# Designing a nanobody against an acyl carrier protein

A greasy methionine, flanked by negatively charged glutamates, marks this site on an acyl carrier protein from Rhizobiaceae. The structures here are computed rather than measured, and each change in binding reflects how a prediction model rates the variant's interface.

Target: MTTDTLKTEIIRHIAEYSDANADDITGSSMVDDLGIHSLELAELVMELEEKYDIEIETDSVESWNSLKTVDDIVAAVRAMLTAKAM

Starting nanobody: QVQLVESGGGLVQAGGSLRLSCAASGFSISDLWMYWYRQAPGKEREWVAAISGSRGSIRYADSVKGRFTISRDNAKNTVYLQMNSLKPEDTAVYYCNVKTSPSPKSSIDYWGQGTQVTVSA

A model of the two together, with the target as the first chain:
């Protein structure tokens, strides 16, 4: 169990889209390996945008393709939360 | 009575446009997740577009990105799909779908009856 509260919350959300147990999901887990493909990834991103009141950049092919691991998602959320606080 | 009713389908030539409507009754669409799906004969139903709950974040399937626009009008309790630059491959029955949450584990899941879109070459 990590002490990173944001990462823990995001993993809990990711577990709702996957058959994997939340305890087995790590930052290095590939979202594709968890069964999170194009629709599910779009839904996950939009759900996180709702929860944290942020807008995650996914308009470019590079931005979308950068969301490969759980840590990539956590980093995207954290970056937008940092920007919002400013 | 809870109901979603799609309308606006029809026959159109390739390159043309149509605007689909999905009118909800018996519940408010405010803060709900709204989706468009389509199903061509002999194929599985596929996702087309989504608009998220209160924030209204929007995502599209790659096959329609740049050609289709989802929107909603909470005052009319209606969601729309503007379809431009239509192709024969867009021929399908289009369905409106509403959920309280995108999570498969916790969603209420309402579907409309569908509206036929036919795009002729």
């Amino acid at each position: 169990m990590t002490t990173d509260t944001l990462k823990t919350e995001i993993i809990r959300h990711i577990a709702e889209y996957s058959d994997a147990n939340a305890d087995d999901i790590t930052g290095s887990s590939m979202v594709d390996d968890l069964g999170i493909h194009s629709l599910e990834l779009a839904e996950l991103v939009m759900e996180l945008e709702e929860k944290y009141d942020i807008e995650i950049e996914t308009d470019s092919v590079e931005s979308w393709n950068s969301l490969k691991t759980v840590d990539d998602i956590v980093a995207a959320v954290r970056a937008m939360l940092t920007a919002k606080a400013m | 009575q809870v109901q979603l009713v799609e309308s606006g389908g029809g026959l159109v030539q390739a390159g043309g446009s149509l605007r689909l409507s999905c009118a909800a009754s018996g519940f408010s669409i405010s803060d709900l997740w709204m989706y468009w799906y389509r199903q061509a004969p002999g194929k599985e139903r596929e996702w087309v577009a989504a608009i998220s709950g209160s924030r209204g974040s929007i995502r599209y399937a790659d096959s329609v990105k740049g050609r289709f626009t989802i929107s909603r009008d909470n005052a009319k309790n209606t969601v729309y799909l503007q379809m431009n630059s239509l192709k024969p491959e867009d021929t399908a029955v289009y369905y409106c779908n509403v959920k309280t949450s995108p999570s498969p584990k916790s969603s209420i899941d309402y579907w409309g009856q569908g509206t036929q879109v036919t795009v002729s070459a």

Numbering is sequential along each chain. Each step edits the current lead, which is replaced only when a variant does better.

## Step 1: Ser52Ala

The binder's Ser52, in CDR2, rests against the target's Met46 and hydrogen-bonds to its Glu50. Does Ser52Ala compromise binding?

No, predicted binding is intact, and the lead stays. Alanine keeps the Met46 contact, though the bonds from position 52 and the neighboring Gly53 backbone to Glu50 disappear. Other CDR2 bonds to Glu50 probably suffice.

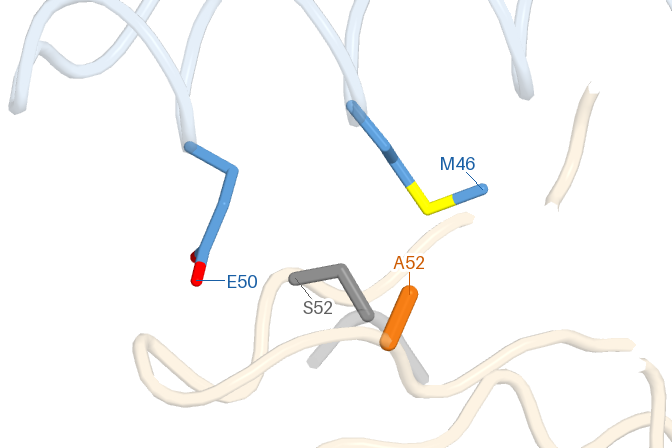
Ser52Ala with the target's Met46 and Glu50, showing the old side chain in gray, the new one in orange and target residues in blue. Here and below, any dashes link polar atoms that lie close in one sampled model; the discussion ignores those that don't recur across predictions.

## Step 2: Ser57Thr

CDR2's Ser57 touches the target's Met46 and hydrogen-bonds to its Glu49. Does Ser57Thr make a better binder?

No, it is predicted to be poorer. The variant cannot be placed reliably, so the cause is uncertain, but threonine's branch near the backbone may crowd this spot.

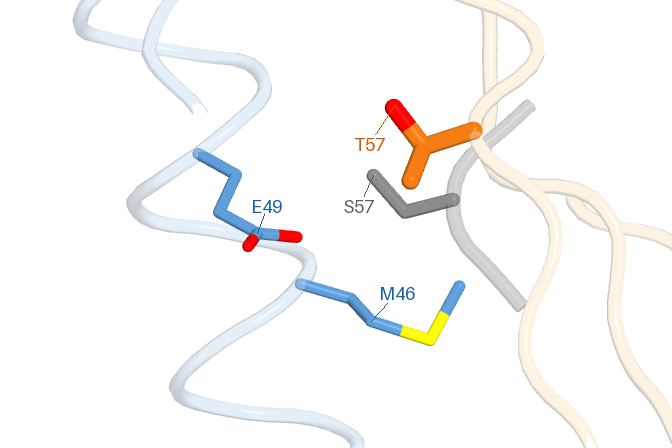
Ser57Thr with the target's Met46 and Glu49.

## Step 3: Trp33Tyr and Ser57Asn

CDR1's Trp33 lies against the target's Met46, Glu47 and Glu50, while Ser57 meets Met46 and Glu49. What happens to binding with Trp33Tyr and Ser57Asn?

It likely stays put, and neither edit is kept. Tyr33 touches only Met46, and Asn57 preserves the Glu49 hydrogen bond. These contacts may be what matters most at the two positions.

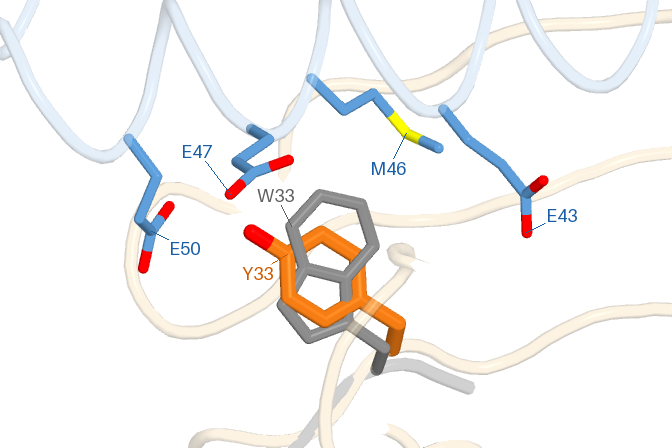
Trp33Tyr with the target's Glu43, Met46, Glu47 and Glu50.

## Step 4: Lys105Asp

CDR3's Lys105 hydrogen-bonds to the target's Ala15 backbone and leans on its Glu16. What happens to affinity with Lys105Asp?

Predicted affinity falls, and no dependable pose emerges. Aspartate cannot donate that bond, and this acidic surface probably repels it.

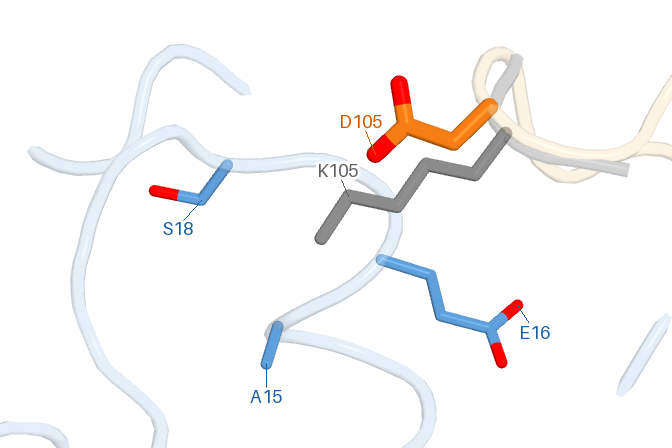
Lys105Asp laid onto the earlier design's pose, with the target's Ala15, Glu16 and Ser18.

## Step 5: Ser52Glu and Ser103Thr

The binder's Ser52 meets the target's Met46 and Glu50, and CDR3's Ser103 hydrogen-bonds to the target's Glu16. What is the likely effect of Ser52Glu with Ser103Thr?

Likely a large loss in binding, with the pose left uncertain. A bulkier, negative residue beside Glu50 is the natural suspect, though neither edit is tested alone.

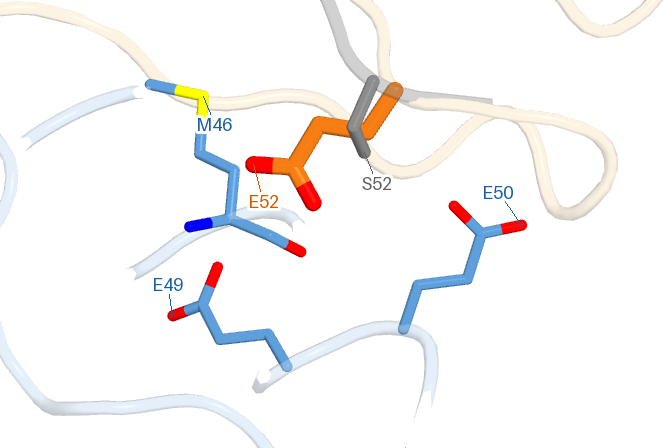
Ser52Glu with the target's Met46, Glu49 and Glu50.

## Step 6: Ile58Gly

CDR2's Ile58 only grazes the target's Met46. Does Ile58Gly compromise binding?

No, modelled binding is about the same, and the lead stays. Glycine makes no lasting contact, and neighboring Ser57 slips off Met46. The isoleucine side chain seems to contribute little.

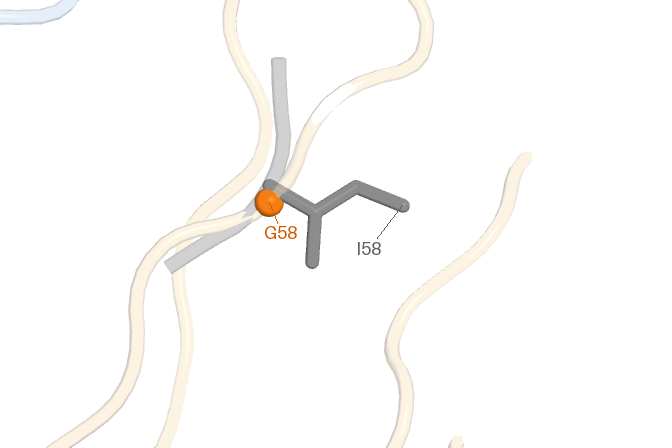
Ile58Gly, with no target residue close enough to draw.

## Step 7: Arg55Met

CDR2's Arg55 forms a salt bridge with the target's Asp53, bonds to its Ile54 backbone and touches Glu49 and Glu50. Its own backbone bonds to Glu50. Does Arg55Met improve on the current lead?

No, they are predicted to be on par, so arginine stays. Methionine retains only the Glu50 packing and backbone bond. The salt bridge may be too exposed to water to add much.

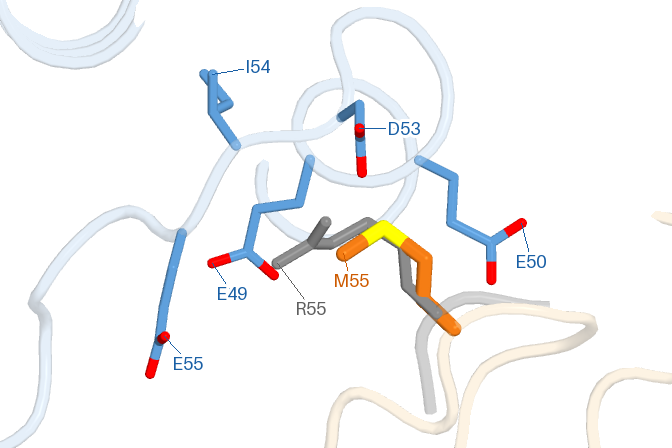
Arg55Met with the target's Glu49, Glu50, Asp53, Ile54 and Glu55.

## Step 8: Ser103His

The binder's Ser103 touches and hydrogen-bonds to the target's Glu16. What happens to binding in the Ser103His variant?

It likely goes up, making this the current lead. Histidine gives up the Glu16 bond but lies against Glu16, Tyr17 and Glu47, and hydrogen-bonds to Glu47. The binder's Pro102 also meets Tyr17. The larger polar ring appears to span two target helices as serine cannot.

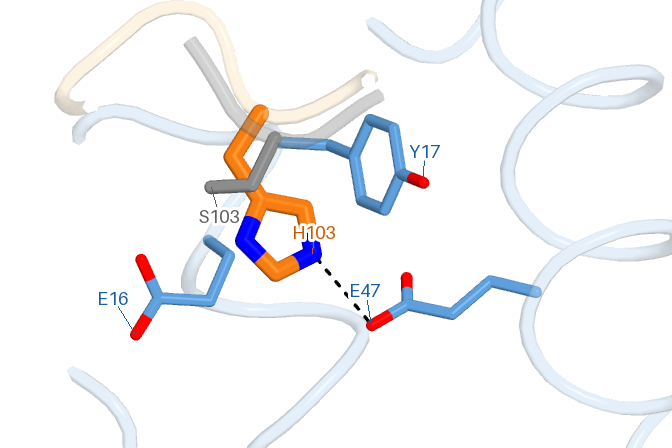
Ser103His with the target's Glu16, Tyr17 and Glu47.

## Step 9: Pro102Arg and Pro104Gly

CDR3's Pro102 and Pro104 both rest on the target's Tyr17, and Pro102 also touches Glu43. What happens to affinity with Pro102Arg and Pro104Gly?

Predicted affinity falls sharply. Arg102 merely brushes the target, Gly104 loses contact, and His103 no longer packs against Glu47. The prolines probably stiffen the loop while covering the tyrosine, though their separate roles are unresolved.

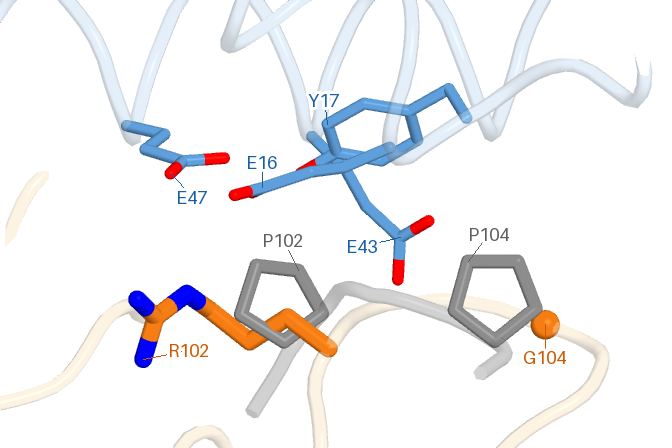
Pro102Arg and Pro104Gly with the target's Glu16, Tyr17, Glu43 and Glu47.

## Step 10: Ile58Lys

The binder's Ile58 still just skims the target's Met46. What is the likely effect of Ile58Lys?

Likely no real change in binding, and the lead stays. Lysine also skims Met46. Positive charge apparently adds little without an acidic partner.

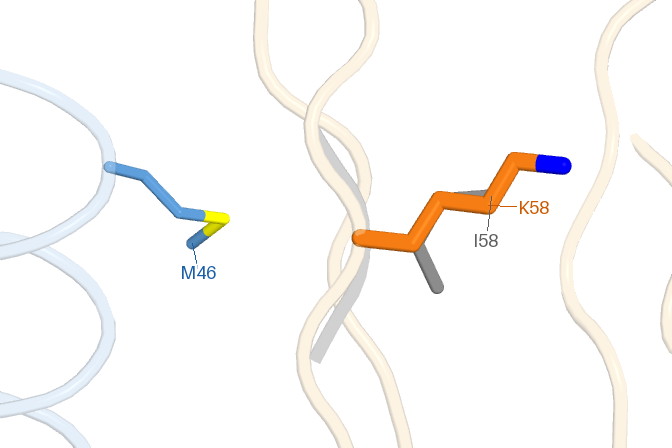
Ile58Lys with the target's Met46.

## Step 11: Met34Ser and Lys105Arg

CDR1's Met34 makes no steady target contact, while Lys105 now bonds to the backbone of the target's Ala15 and Ser18. Do Met34Ser and Lys105Arg compromise binding?

They don't; they are predicted to strengthen it, and both enter the current lead. Arg105 keeps those bonds, adding one to the Glu16 backbone and a salt bridge with Asp19. Its broad charged tip plausibly helps, but an indirect effect of Ser34, which stays off the target, cannot be excluded.

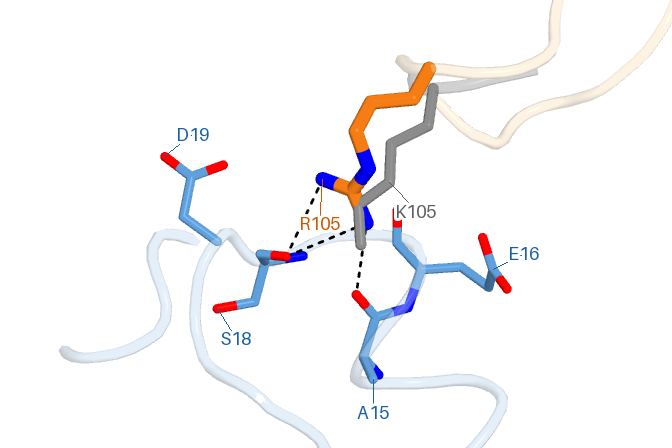
Lys105Arg with the target's Ala15, Glu16, Ser18 and Asp19.

## Step 12: Tyr35Phe

CDR1's Tyr35 sits against the target's Leu39 and Glu43, hydrogen-bonding to the latter. Does Tyr35Phe make a better binder?

No, it is predicted to be far poorer, with no trustworthy pose. Only the hydroxyl is removed, which suggests that its bond to Glu43 anchors the interface.

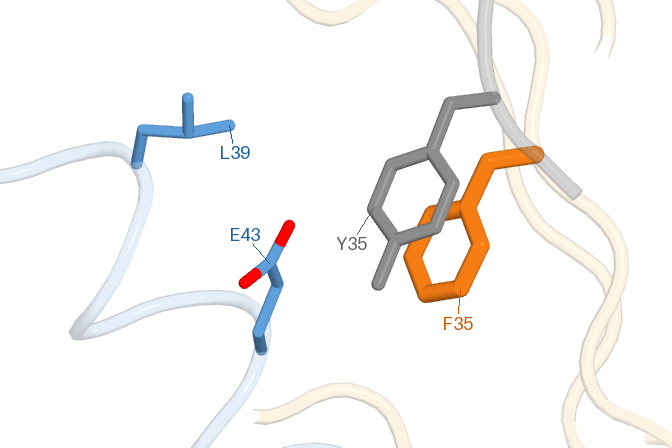
Tyr35Phe with the target's Leu39 and Glu43.

## Step 13: Arg59Met

The binder's Arg59 lies across the target's Ala42 and Met46, forms a salt bridge with Glu49, and bonds to Thr58 and the Ile56 backbone. What happens to binding with Arg59Met?

It likely drops steeply. Methionine touches the target's Ala42, Met46, Thr58, Asp59 and Trp64 but makes none of those polar links. Extra packing apparently cannot replace them.

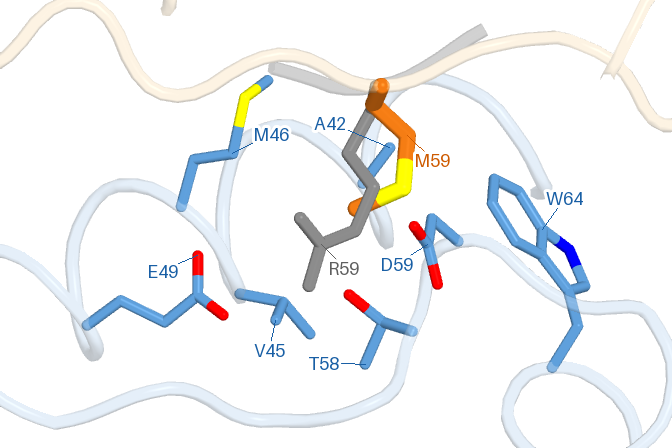
Arg59Met with the target's Ala42, Val45, Met46, Glu49, Thr58, Asp59 and Trp64.

## Step 14: Ala50Pro

CDR2's Ala50 touches the target's Met46. What happens to affinity with Ala50Pro?

Predicted affinity rises, giving a new lead. Proline keeps the Met46 contact, while the binder's framework Trp47 leaves the target's Ala42 and hydrogen-bonds to its Ser38. The rigid ring may help by repositioning that neighbor.

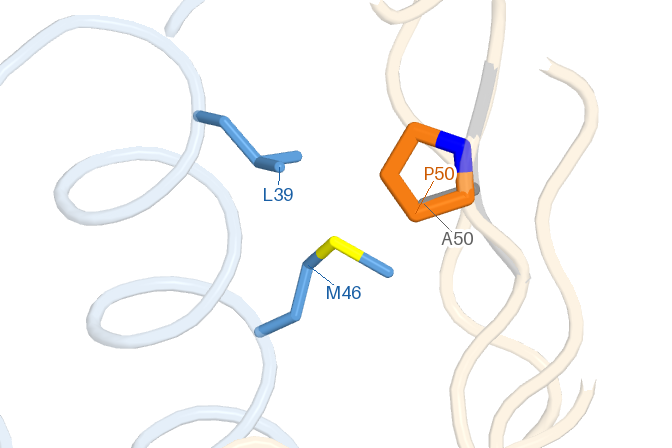
Ala50Pro with the target's Leu39 and Met46.

## Step 15: Arg105Tyr

The binder's Arg105 bonds to the target's Ala15 and Ser18 backbone and pairs with its Asp19. What is the likely effect of Arg105Tyr?

Likely a large loss in binding. Tyrosine holds no steady contact. As the aspartate result also suggests, this position seems to need a long, positive hydrogen-bond donor.

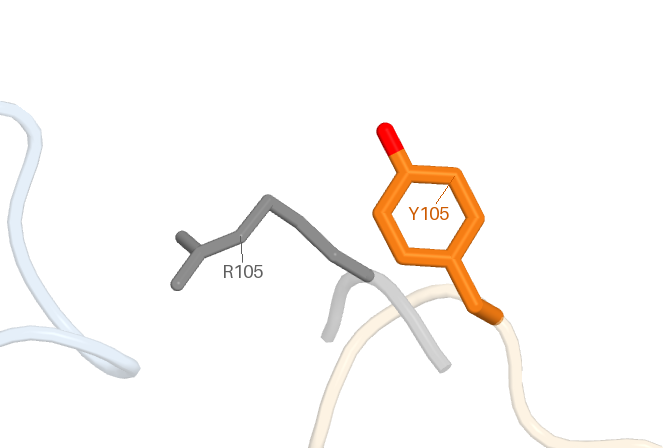
Arg105Tyr, with the old binder laid onto the new pose and no target residue close enough to draw.

## Step 16: Ile58Phe and Arg59Ile

The binder's Ile58 grazes the target's Met46, while Arg59 covers Ala42 and Met46 and bonds to Glu49, Ile56 and Thr58. Do Ile58Phe and Arg59Ile compromise binding?

Yes, predicted binding is badly compromised. Phe58 still only grazes Met46, and Ile59 touches Met46 and Trp64 without polar bonds. Given Arg59Met, losing arginine is the likelier cause, though phenylalanine is not tested alone.

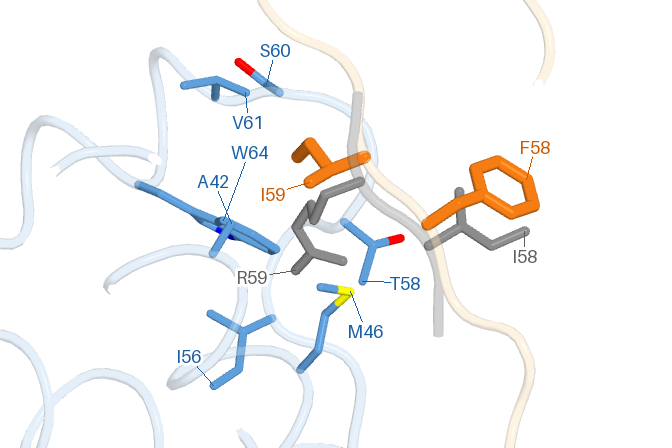
Arg59Ile and Ile58Phe with the target's Ala42, Met46, Ile56, Thr58, Ser60, Val61 and Trp64.

## What this target wants

The best design comes from step 14 and carries Met34Ser, Ala50Pro, Ser103His and Lys105Arg. It is predicted to bind far better than the start, with a confidently modelled interface.

Final nanobody: QVQLVESGGGLVQAGGSLRLSCAASGFSISDLWSYWYRQAPGKEREWVAPISGSRGSIRYADSVKGRFTISRDNAKNTVYLQMNSLKPEDTAVYYCNVKTSPHPRSSIDYWGQGTQVTVSA

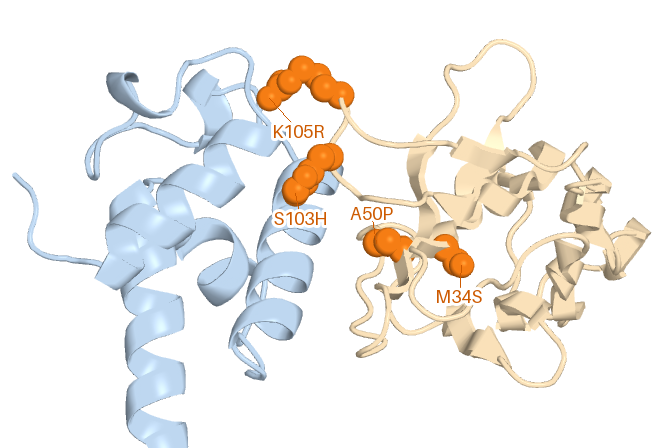
The final complex, with the target in pale blue, the binder in pale orange and side chains that differ from the start as orange spheres.

The predictions favor packing around the target's Met46, with well-placed hydrogen-bond donors for the surrounding acids. On the binder, that means Tyr35's hydroxyl facing Glu43, Arg59 reaching Glu49, and a long positive side chain at 105 near Asp19. They also favor proline at 50 against Met46, and Pro102, His103 and Pro104 covering the target's Tyr17.

Binder positions 55 and 58 appear forgiving, as does alanine at 52. The predictions argue against acids at 105 and probably 52, threonine at 57, replacing both CDR3 prolines, and trading the polar anchors at 35, 59 or 105 for greasier side chains.